# Shaping a minibinder against an archaeal cupin

A histidine, the first in a His-Arg-His stretch of loop, is the landmark of this site on an archaeal cupin domain-containing protein. Around it lie strands bearing both hydrophobic and charged side chains. The binder is a helical miniprotein of 93 residues. All structures and outcomes here come from computer prediction, and real binding may differ.

Target sequence: MITRAVDTKTVKVTNKITRRMVVCGQKCQIIEFVLEKGAVIPAHRHPHEQIGYVQKGKLKMLIDGQISILTQGDGYWIEPNVEHEVEVLEDSIAIDVFSPPREDFKT

Starting binder: QKLTKEEIEKIKKVVKALLDSDDDDEEYNEKNLKYMDELVEKYNLNDKKLEYYKEAGEGSYSSLKSAYIKVIMDYALSQNPKLSYSDFTEILF

Co-folded model of the target and the binder:
């Protein structure tokens, strides 16, 4: 099954953050986050395994207590239930894969 | 001592306001951070807030907002197992 970008829904999470479910399979899900400079994703955790990729911009990520600065082309792996927090240092686009799919992101 | 129901409901509003605001909306941010600081003092969370601020890389306004949000959310979640991160924010990454 092919999903066309024009047929996907963009959800405004805050004034500085939108997300878009690009595609959702049975075991994996791709989410696009558009992140404005200054946005904060507060410390949290979830049971879903997450891998991500910075398509554009610059993020400060705190993963399991370790700070990393990520720019275009950099990837990250967040194991299930590992605490993470993000500060958006420049306007960014992050592509994230969750397994299993995030039910809260299907709508 | 436990957070009251009124405090929990106000925390939800204050967290949303802090996450929605622009960095240059200083008056609004200062009011919301002041409320968070009052709770931090009331519940003796200053040491934990400072720990989180250092972890977030001290010196930025975003790190300060993060430290307040984290310390208050962690405290609320520790007291009530029925609460989750989604009760306070729709921002889950």
């Amino acid at each position: 099954m092919i999903t066309r970008a024009v047929d996907t829904k963009t959800v405004k999470v805050t004034n500085k953050i939108t997300r878009r479910m690009v595609v959702c399979g049975q075991k994996c899900q791709i989410i696009e986050f558009v992140l404005e400079k200054g946005a904060v994703i507060p410390a949290h955790r979830h049971p879903h395994e997450q891998i991500g990729y910075v398509q554009k911009g610059k993020l400060k990520m705190l993963i399991d207590g370790q700070i990393s600065i990520l720019t275009q082309g950099d990837g990250y792996w967040i194991e299930p239930n590992v605490e993470h927090e993000v500060e958006v240092l420049e306007d960014s686009i992050a592509i994230d894969v969750f397994s299993p799919p995030r039910e809260d992101f299907k709508t | 001592q436990k957070l009251t129901k009124e405090e929990i409901e106000k925390i939800k509003k204050v967290v949303k306001a802090l996450l929605d605001s622009d960095d240059d909306d200083e008056e609004y941010n200062e009011k919301n951070l002041k409320y968070m600081d009052e709770l931090v003092e009331k519940y003796n969370l200053n040491d934990k807030k400072l720990e989180y601020y250092k972890e977030a890389g001290e010196g930025s306004y975003s790190s300060l907002k993060s430290a307040y949000i984290k310390v208050i959310m962690d405290y609320a979640l520790s007291q009530n197992p029925k609460l989750s991160y989604s009760d306070f924010t729709e921002i889950l990454f």

The binder's C-terminal tail lies along that histidine, His44 of the target. Its fourth helix faces the target's Lys60, Glu83, Glu85 and Glu87, while the loop after its first helix meets the target's Asn15 and Lys16. Substitutions are always in the binder. Each mutant is made from, and compared with, the incumbent, meaning the best design up to that point.

## 1. Ser60, Tyr85 and Thr89

The first mutant has asparagine in place of Ser60, lysine in place of Tyr85 and arginine in place of Thr89. Predicted binding is reduced. Tyr85 rests against the target's His44 and Arg45, whereas Ser60 and Thr89 only graze its Glu87 and Pro42. Trading a ring for a positive charge beside an arginine could be costly, but the mutant cannot be placed reliably on the target, and no substitution can be singled out.

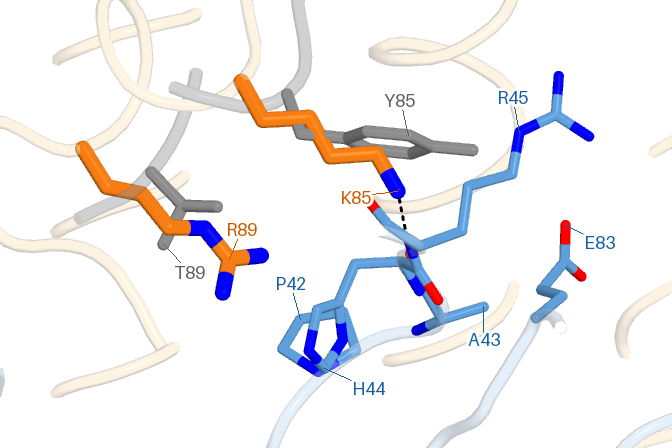
Lysine in place of Tyr85 and arginine in place of Thr89 near the target's Pro42, His44 and Arg45, with old side chains gray, new ones orange and target residues blue. In every panel, a dashed line is a polar contact in that particular model; the discussion ignores those that don't recur across predictions.

## 2. Lys70

With phenylalanine in place of Lys70, predicted binding is reduced. From the fourth helix, the lysine leans on the target's Ala43 and forms a salt bridge with its Glu83. The mutant's position is uncertain, but an uncharged ring cannot keep that bridge, which is a plausible cause.

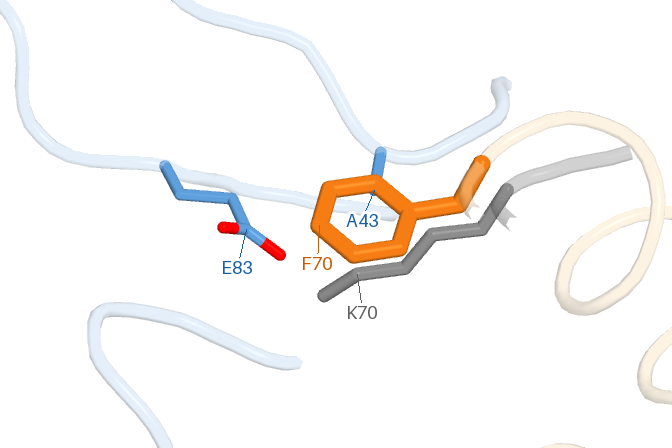
Phenylalanine in place of Lys70, with the target's Ala43 and Glu83.

## 3. Leu19

Tyrosine in place of Leu19 reduces predicted binding. This leucine in the first helix sits against the target's Val40 and Pro42, a small nonpolar patch. A longer, rigid ring with a hydroxyl may fit there poorly, though no dependable model of the complex confirms it.

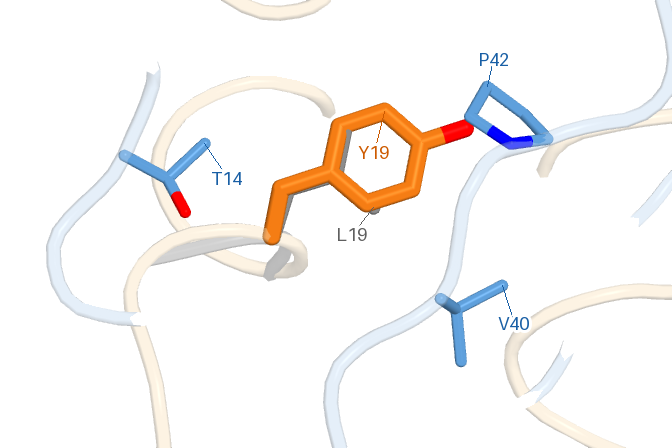
Tyrosine in place of Leu19, near the target's Thr14, Val40 and Pro42.

## 4. Tyr85

This mutant carries proline in place of Tyr85, and predicted binding falls. No trustworthy arrangement emerges. Proline lacks the reach to cover the target's His44 and Arg45 and also restricts the loop's backbone, so either effect could be responsible.

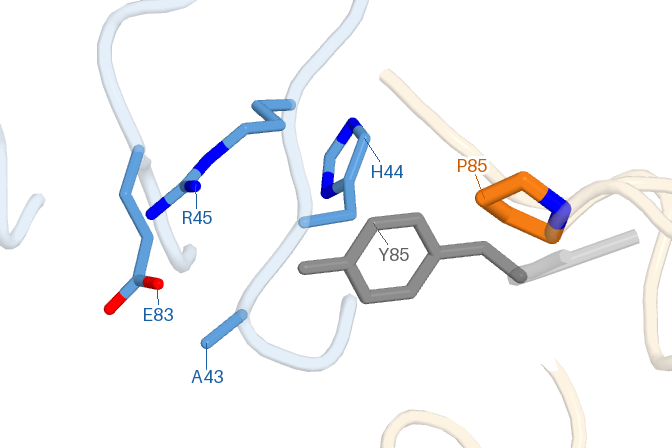
Proline in place of Tyr85, beside the target's Ala43, His44 and Arg45.

## 5. Phe93

Isoleucine in place of Phe93, the binder's last residue, improves predicted binding. The phenylalanine reaches into a pocket lined by the target's Phe33, Ile41, Gln50, Tyr76, His84, Val86 and Asp96, while its backbone hydrogen bonds to His44, His46 and His84. Isoleucine keeps the contacts with Phe33 and Ile41 and the bonds to His44 and His84. Next door, the binder's Leu92 gains a backbone hydrogen bond to the target's Arg102.

Touching less of the target is therefore not always a loss. The smaller side chain may let the tail settle more comfortably in a partly polar pocket. This mutant becomes the incumbent.

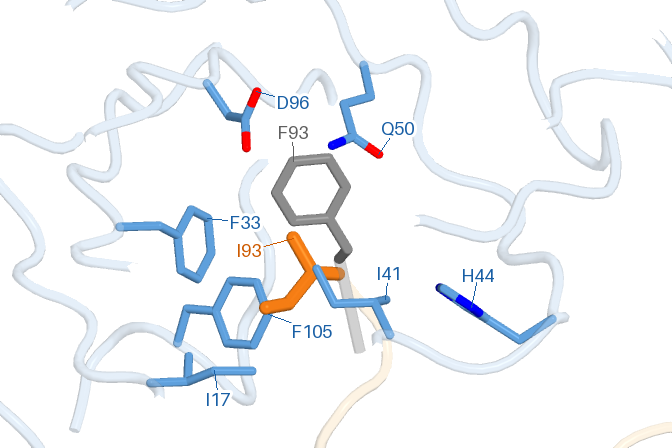
Isoleucine in place of Phe93, among the target's Phe33, Ile41, His44, Gln50 and Asp96.

## 6. Ser63 and Tyr85

Here proline in place of Ser63 accompanies histidine in place of Tyr85. Predicted binding is reduced. Position 63 exchanges a hydrogen bond to the target's Lys60 for contact with its Glu87, and the binder's Ala56 also loses its backbone bond to Lys60. The histidine stays against the target's His44 and bonds to the backbone of Ala43, but leaves Arg45. The binder's Ile69 gains contact with the target's Pro42. Releasing Lys60, or having proline in a helix, may outweigh these gains, although the histidine could share the blame.

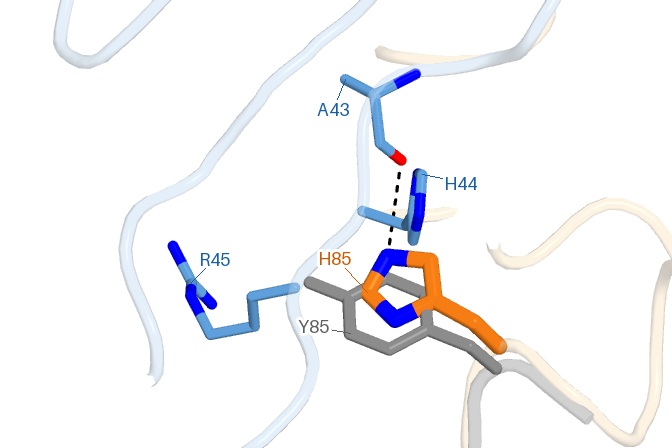
Histidine in place of Tyr85, with the target's Ala43, His44 and Arg45.

## 7. Ala56

Arginine in place of Ala56 sharply reduces predicted binding. In the incumbent, this third-helix alanine is close enough to the target's Lys60 for a backbone hydrogen bond. A long, positive side chain might disturb so close an approach, but the mutant yields no reliable complex to inspect.

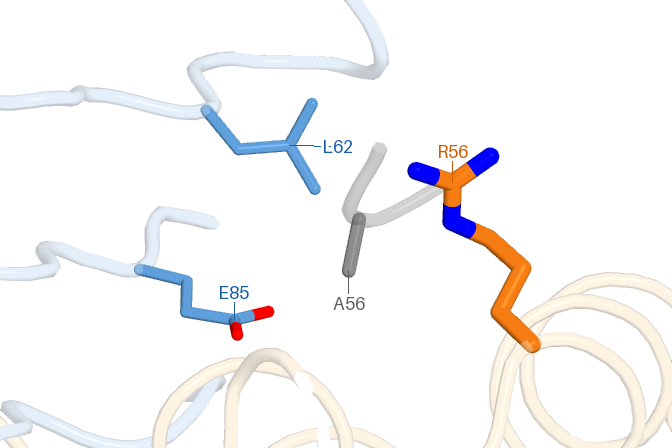
Arginine in place of Ala56, laid onto the earlier design's pose near the target's Leu62 and Glu85.

## 8. Lys70 and Ile93

With isoleucine in place of Lys70 and leucine in place of Ile93, predicted binding is greatly reduced. The binder's placement becomes uncertain. As in mutant 2, position 70 can no longer pair with the target's Glu83. Leucine also presents a different shape to the target's Phe33 and Ile41, but its own effect cannot be separated out.

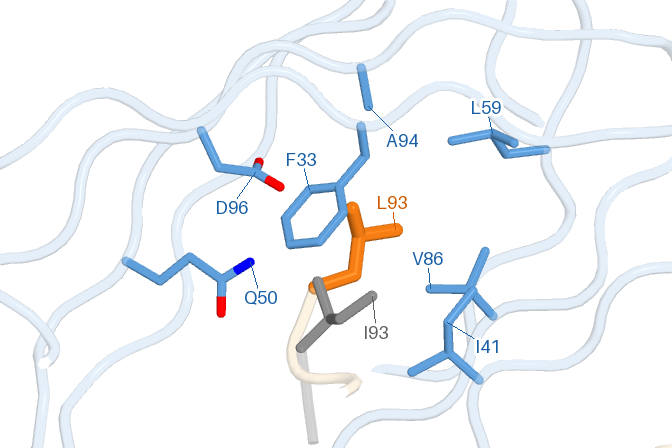
Leucine in place of Ile93, among the target's Phe33, Ile41, Gln50 and Val86.

## 9. Glu55, Ser66 and Ile69

This mutant combines phenylalanine in place of Glu55, glycine in place of Ser66 and glutamate in place of Ile69. Predicted binding drops steeply. In the incumbent, Ser66 hydrogen bonds to the target's Glu85, Glu55 skims its Leu62 and Ile67, and Ile69 brushes its Pro42. Glycine may loosen the fourth helix, and glutamate brings charge toward a nonpolar patch. Without a credible model, both remain guesses.

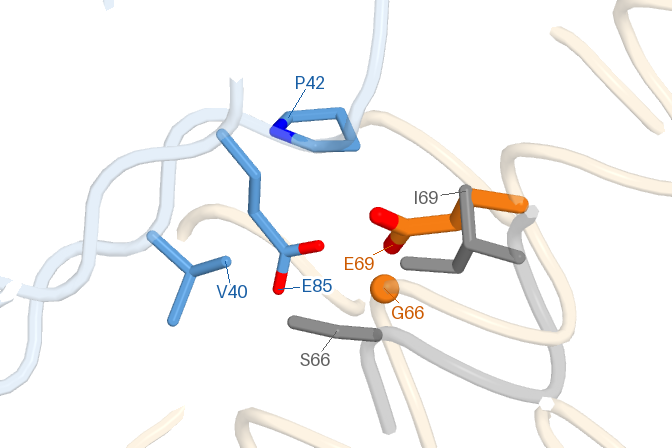
Glycine in place of Ser66 and glutamate in place of Ile69, near the target's Val40, Pro42 and Glu85.

## 10. Ser21 and Lys65

Glutamate in place of Ser21, together with serine in place of Lys65, reduces predicted binding. Ser21 makes only glancing contact with the target's Lys16, and Lys65 has no consistent partner on the target. A glutamate near a lysine looks attractive, yet the mutant finds no convincing position. The contacts do not explain why.

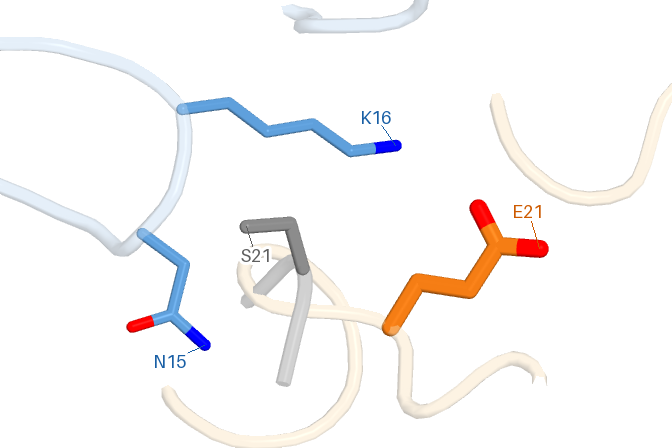
Glutamate in place of Ser21, beside the target's Asn15 and Lys16.

## 11. Tyr52, Glu55 and Leu92

The substitutions are leucine in place of Tyr52, glutamine in place of Glu55 and glutamine in place of Leu92. Predicted binding is much reduced, and the complex cannot be modelled with confidence. Of the original residues, only Leu92 is firmly engaged, lying against the target's His44 and bonding through its backbone to Arg102. That makes it a suspect, though the third-helix substitutions could alter the binder's own fold.

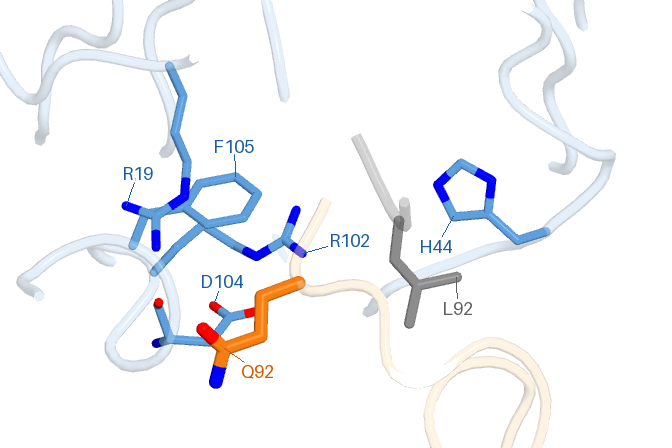
Glutamine in place of Leu92, laid onto the earlier design's pose near the target's His44, Arg102 and Phe105.

## 12. Asp20, Ser62 and Ile91

This mutant has asparagine in place of Asp20, glycine in place of Ser62 and valine in place of Ile91. Predicted binding is improved. Where Asp20 only grazes the target's Asn15, the asparagine nestles against Thr14 and Asn15 and hydrogen bonds with the latter. Its amide can donate hydrogen bonds, which a charged aspartate side chain cannot. Glycine eases away from the target's Glu87, and valine keeps the target's Ile41 and Pro42 while giving up Thr14 and Ile17.

Elsewhere, the binder's Lys49 gains a salt bridge to the target's Glu85, Ile69 settles against its Pro42, and Ala56 loses the bond to its Lys60. The smaller side chains may permit a slight reseating, but the credit belongs to the set. All three pass into the new incumbent.

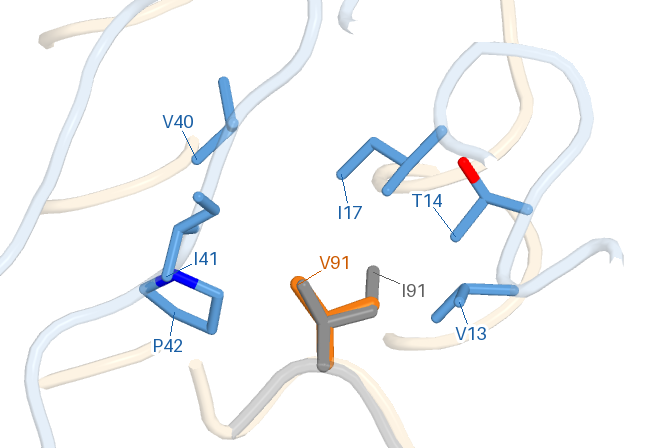
Valine in place of Ile91, near the target's Thr14, Ile17, Ile41 and Pro42.

## 13. Ser21 and Ser66

With proline in place of Ser21 and alanine in place of Ser66, predicted binding is greatly improved. The proline lies against the target's Lys16 and takes over from Asn20 in making a backbone hydrogen bond to its Asn15. The binder's Asp23 replaces Asp22 as the salt-bridge partner of Lys16, inheriting an unfavorable closeness to the target's Glu36. Alanine trades the serine's hydrogen bond to the target's Glu85 for simple contact.

Proline may stiffen the loop in a useful shape, and alanine may steady the helix, but their shares are unknown. Both are carried forward.

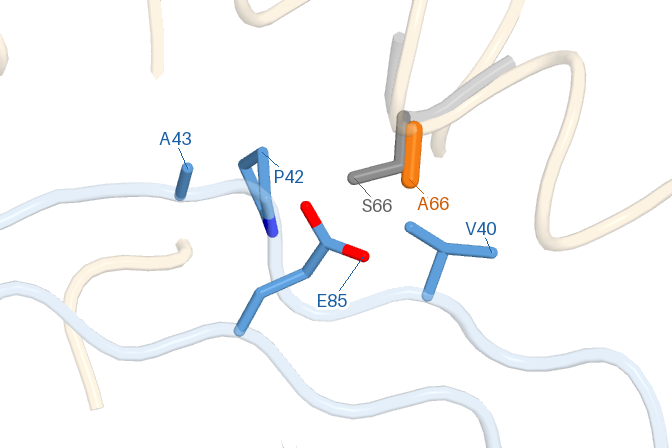
Alanine in place of Ser66, with the target's Val40, Pro42, Ala43 and Glu85.

## 14. Ala56

Arginine in place of Ala56, now in the new incumbent, leaves predicted binding essentially unchanged. Neither side chain makes lasting contact with the target. In mutant 7 the same substitution met a design still bonded to the target's Lys60 through this position, which may explain the difference. The incumbent keeps its alanine.

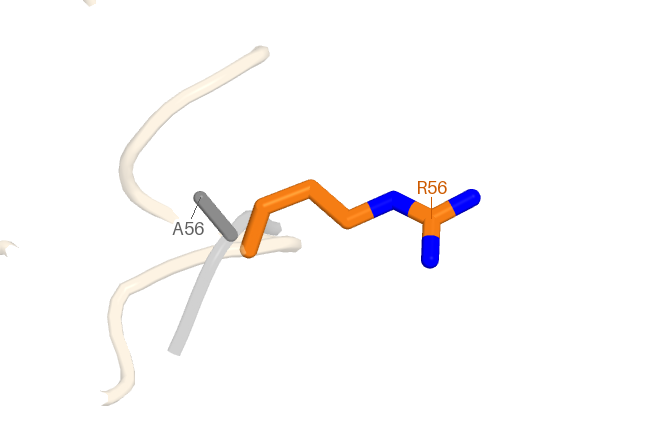
Arginine in place of Ala56, with no target residue near enough to draw.

## 15. Glu55, Ala56 and Leu92

Glutamine in place of Glu55, arginine in place of Ala56 and glutamine in place of Leu92 together reduce predicted binding markedly. Positions 55 and 56 stay clear of the target, and Gln92 retains the leucine's contacts with the target's His44 and Arg102. The binder even gains contacts, from Lys49 to the target's Glu85 and from Ile93 to its Ile17, so the contacts do not account for the loss. Since the arginine alone is neutral, suspicion falls on the glutamines.

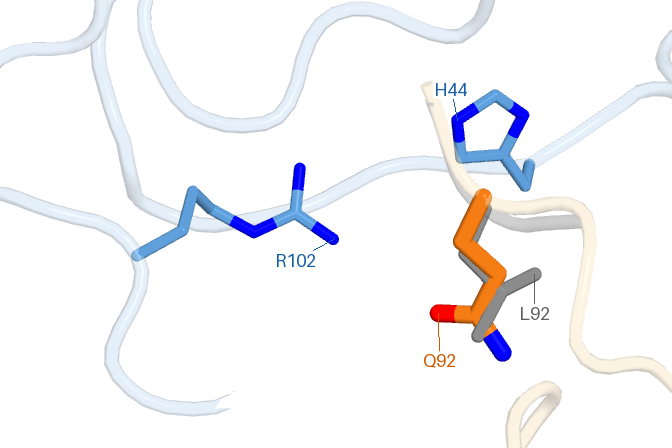
Glutamine in place of Leu92, with the target's His44 and Arg102.

## 16. Lys49, Ser63 and Leu92

Here the binder has tyrosine in place of each of Lys49, Ser63 and Leu92. Predicted binding is strongly reduced. Position 49 loses its faint touch on the target's Leu62. Tyr63 still bonds to the target's Lys60 but gives up the serine's hydrogen bonds to Glu87.

The tail gains ground: Tyr92 adds the target's Pro42, Glu90 pairs with its Arg19, and Ile93 bonds to its His46. However, the binder's Leu19 leaves the target's Val40, and Pro21 leaves its Asn15 and Lys16. The added bulk may shift the binder, favoring one patch at another's expense.

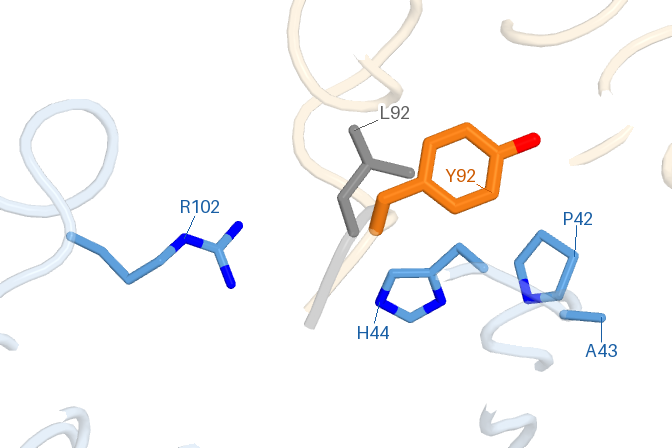
Tyrosine in place of Leu92, near the target's Pro42, His44 and Arg102.

## 17. Ser60 and Leu92

With threonine in place of Ser60 and glutamine in place of Leu92, predicted binding is again greatly reduced. Position 60 stays off the target, and the glutamine preserves the contacts with the target's His44 and Arg102. Every mutant replacing Leu92 fares far worse than its incumbent, suggesting that a compact nonpolar side chain matters here, although that substitution is never made alone.

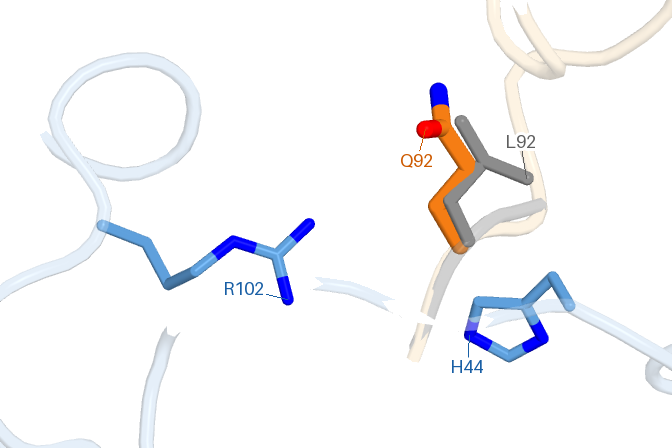
Glutamine in place of Leu92, beside the target's His44 and Arg102.

## The resulting design

The best design overall is mutant 13, which carries Asn20, Pro21, Gly62, Ala66, Val91 and Ile93. Its modelled interface is confident, and its predicted binding is greatly improved over the start.

Final binder: QKLTKEEIEKIKKVVKALLNPDDDDEEYNEKNLKYMDELVEKYNLNDKKLEYYKEAGEGSYGSLKAAYIKVIMDYALSQNPKLSYSDFTEVLI

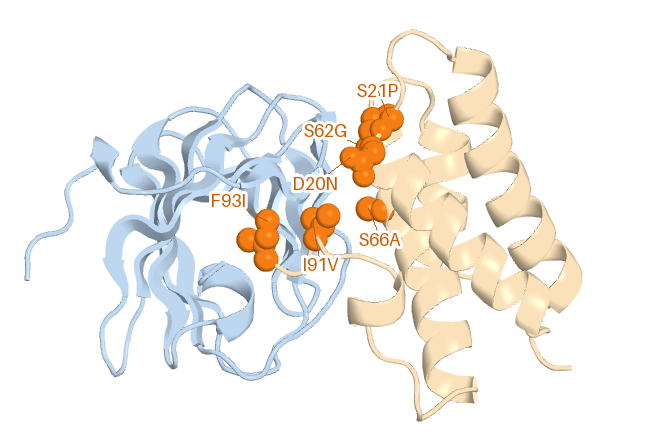
The whole final complex, with the target pale blue, the binder pale orange and side chains that differ from the start as orange spheres.

## What the target wants

The predictions favor a tail of modest aliphatic side chains. Val91 covers the target's Ile41 and Pro42, Leu92 lies on its His44, and Ile93 meets its Phe33 and Ile41, while the tail's backbone bonds to His44, His84 and Arg102. Isoleucine's advantage over phenylalanine at 93 is the only gain traced to a single substitution. Tyrosine at binder position 85 is preferred beside the same His44.

Along the fourth helix, the predictions favor lysine at 70 for the target's Glu83 and serine at 63 for its Lys60 and Glu87, with the binder's Tyr53 also bonding to Lys60. Small residues at 62 and 66 belong to improved combinations. At the other patch, leucine at 19 suits the target's Val40 and Pro42, while Asn20, Pro21 and Asp23 engage its Thr14, Asn15 and Lys16.

The models argue against tyrosine at 19, proline at 85 and nonpolar residues at 70. With less certainty, since other substitutions came along, they also disfavor glutamine or tyrosine at 92 and proline or tyrosine at 63. Arginine at 56 brings no predicted gain, and appears to be tolerated only once that position has moved clear of the target.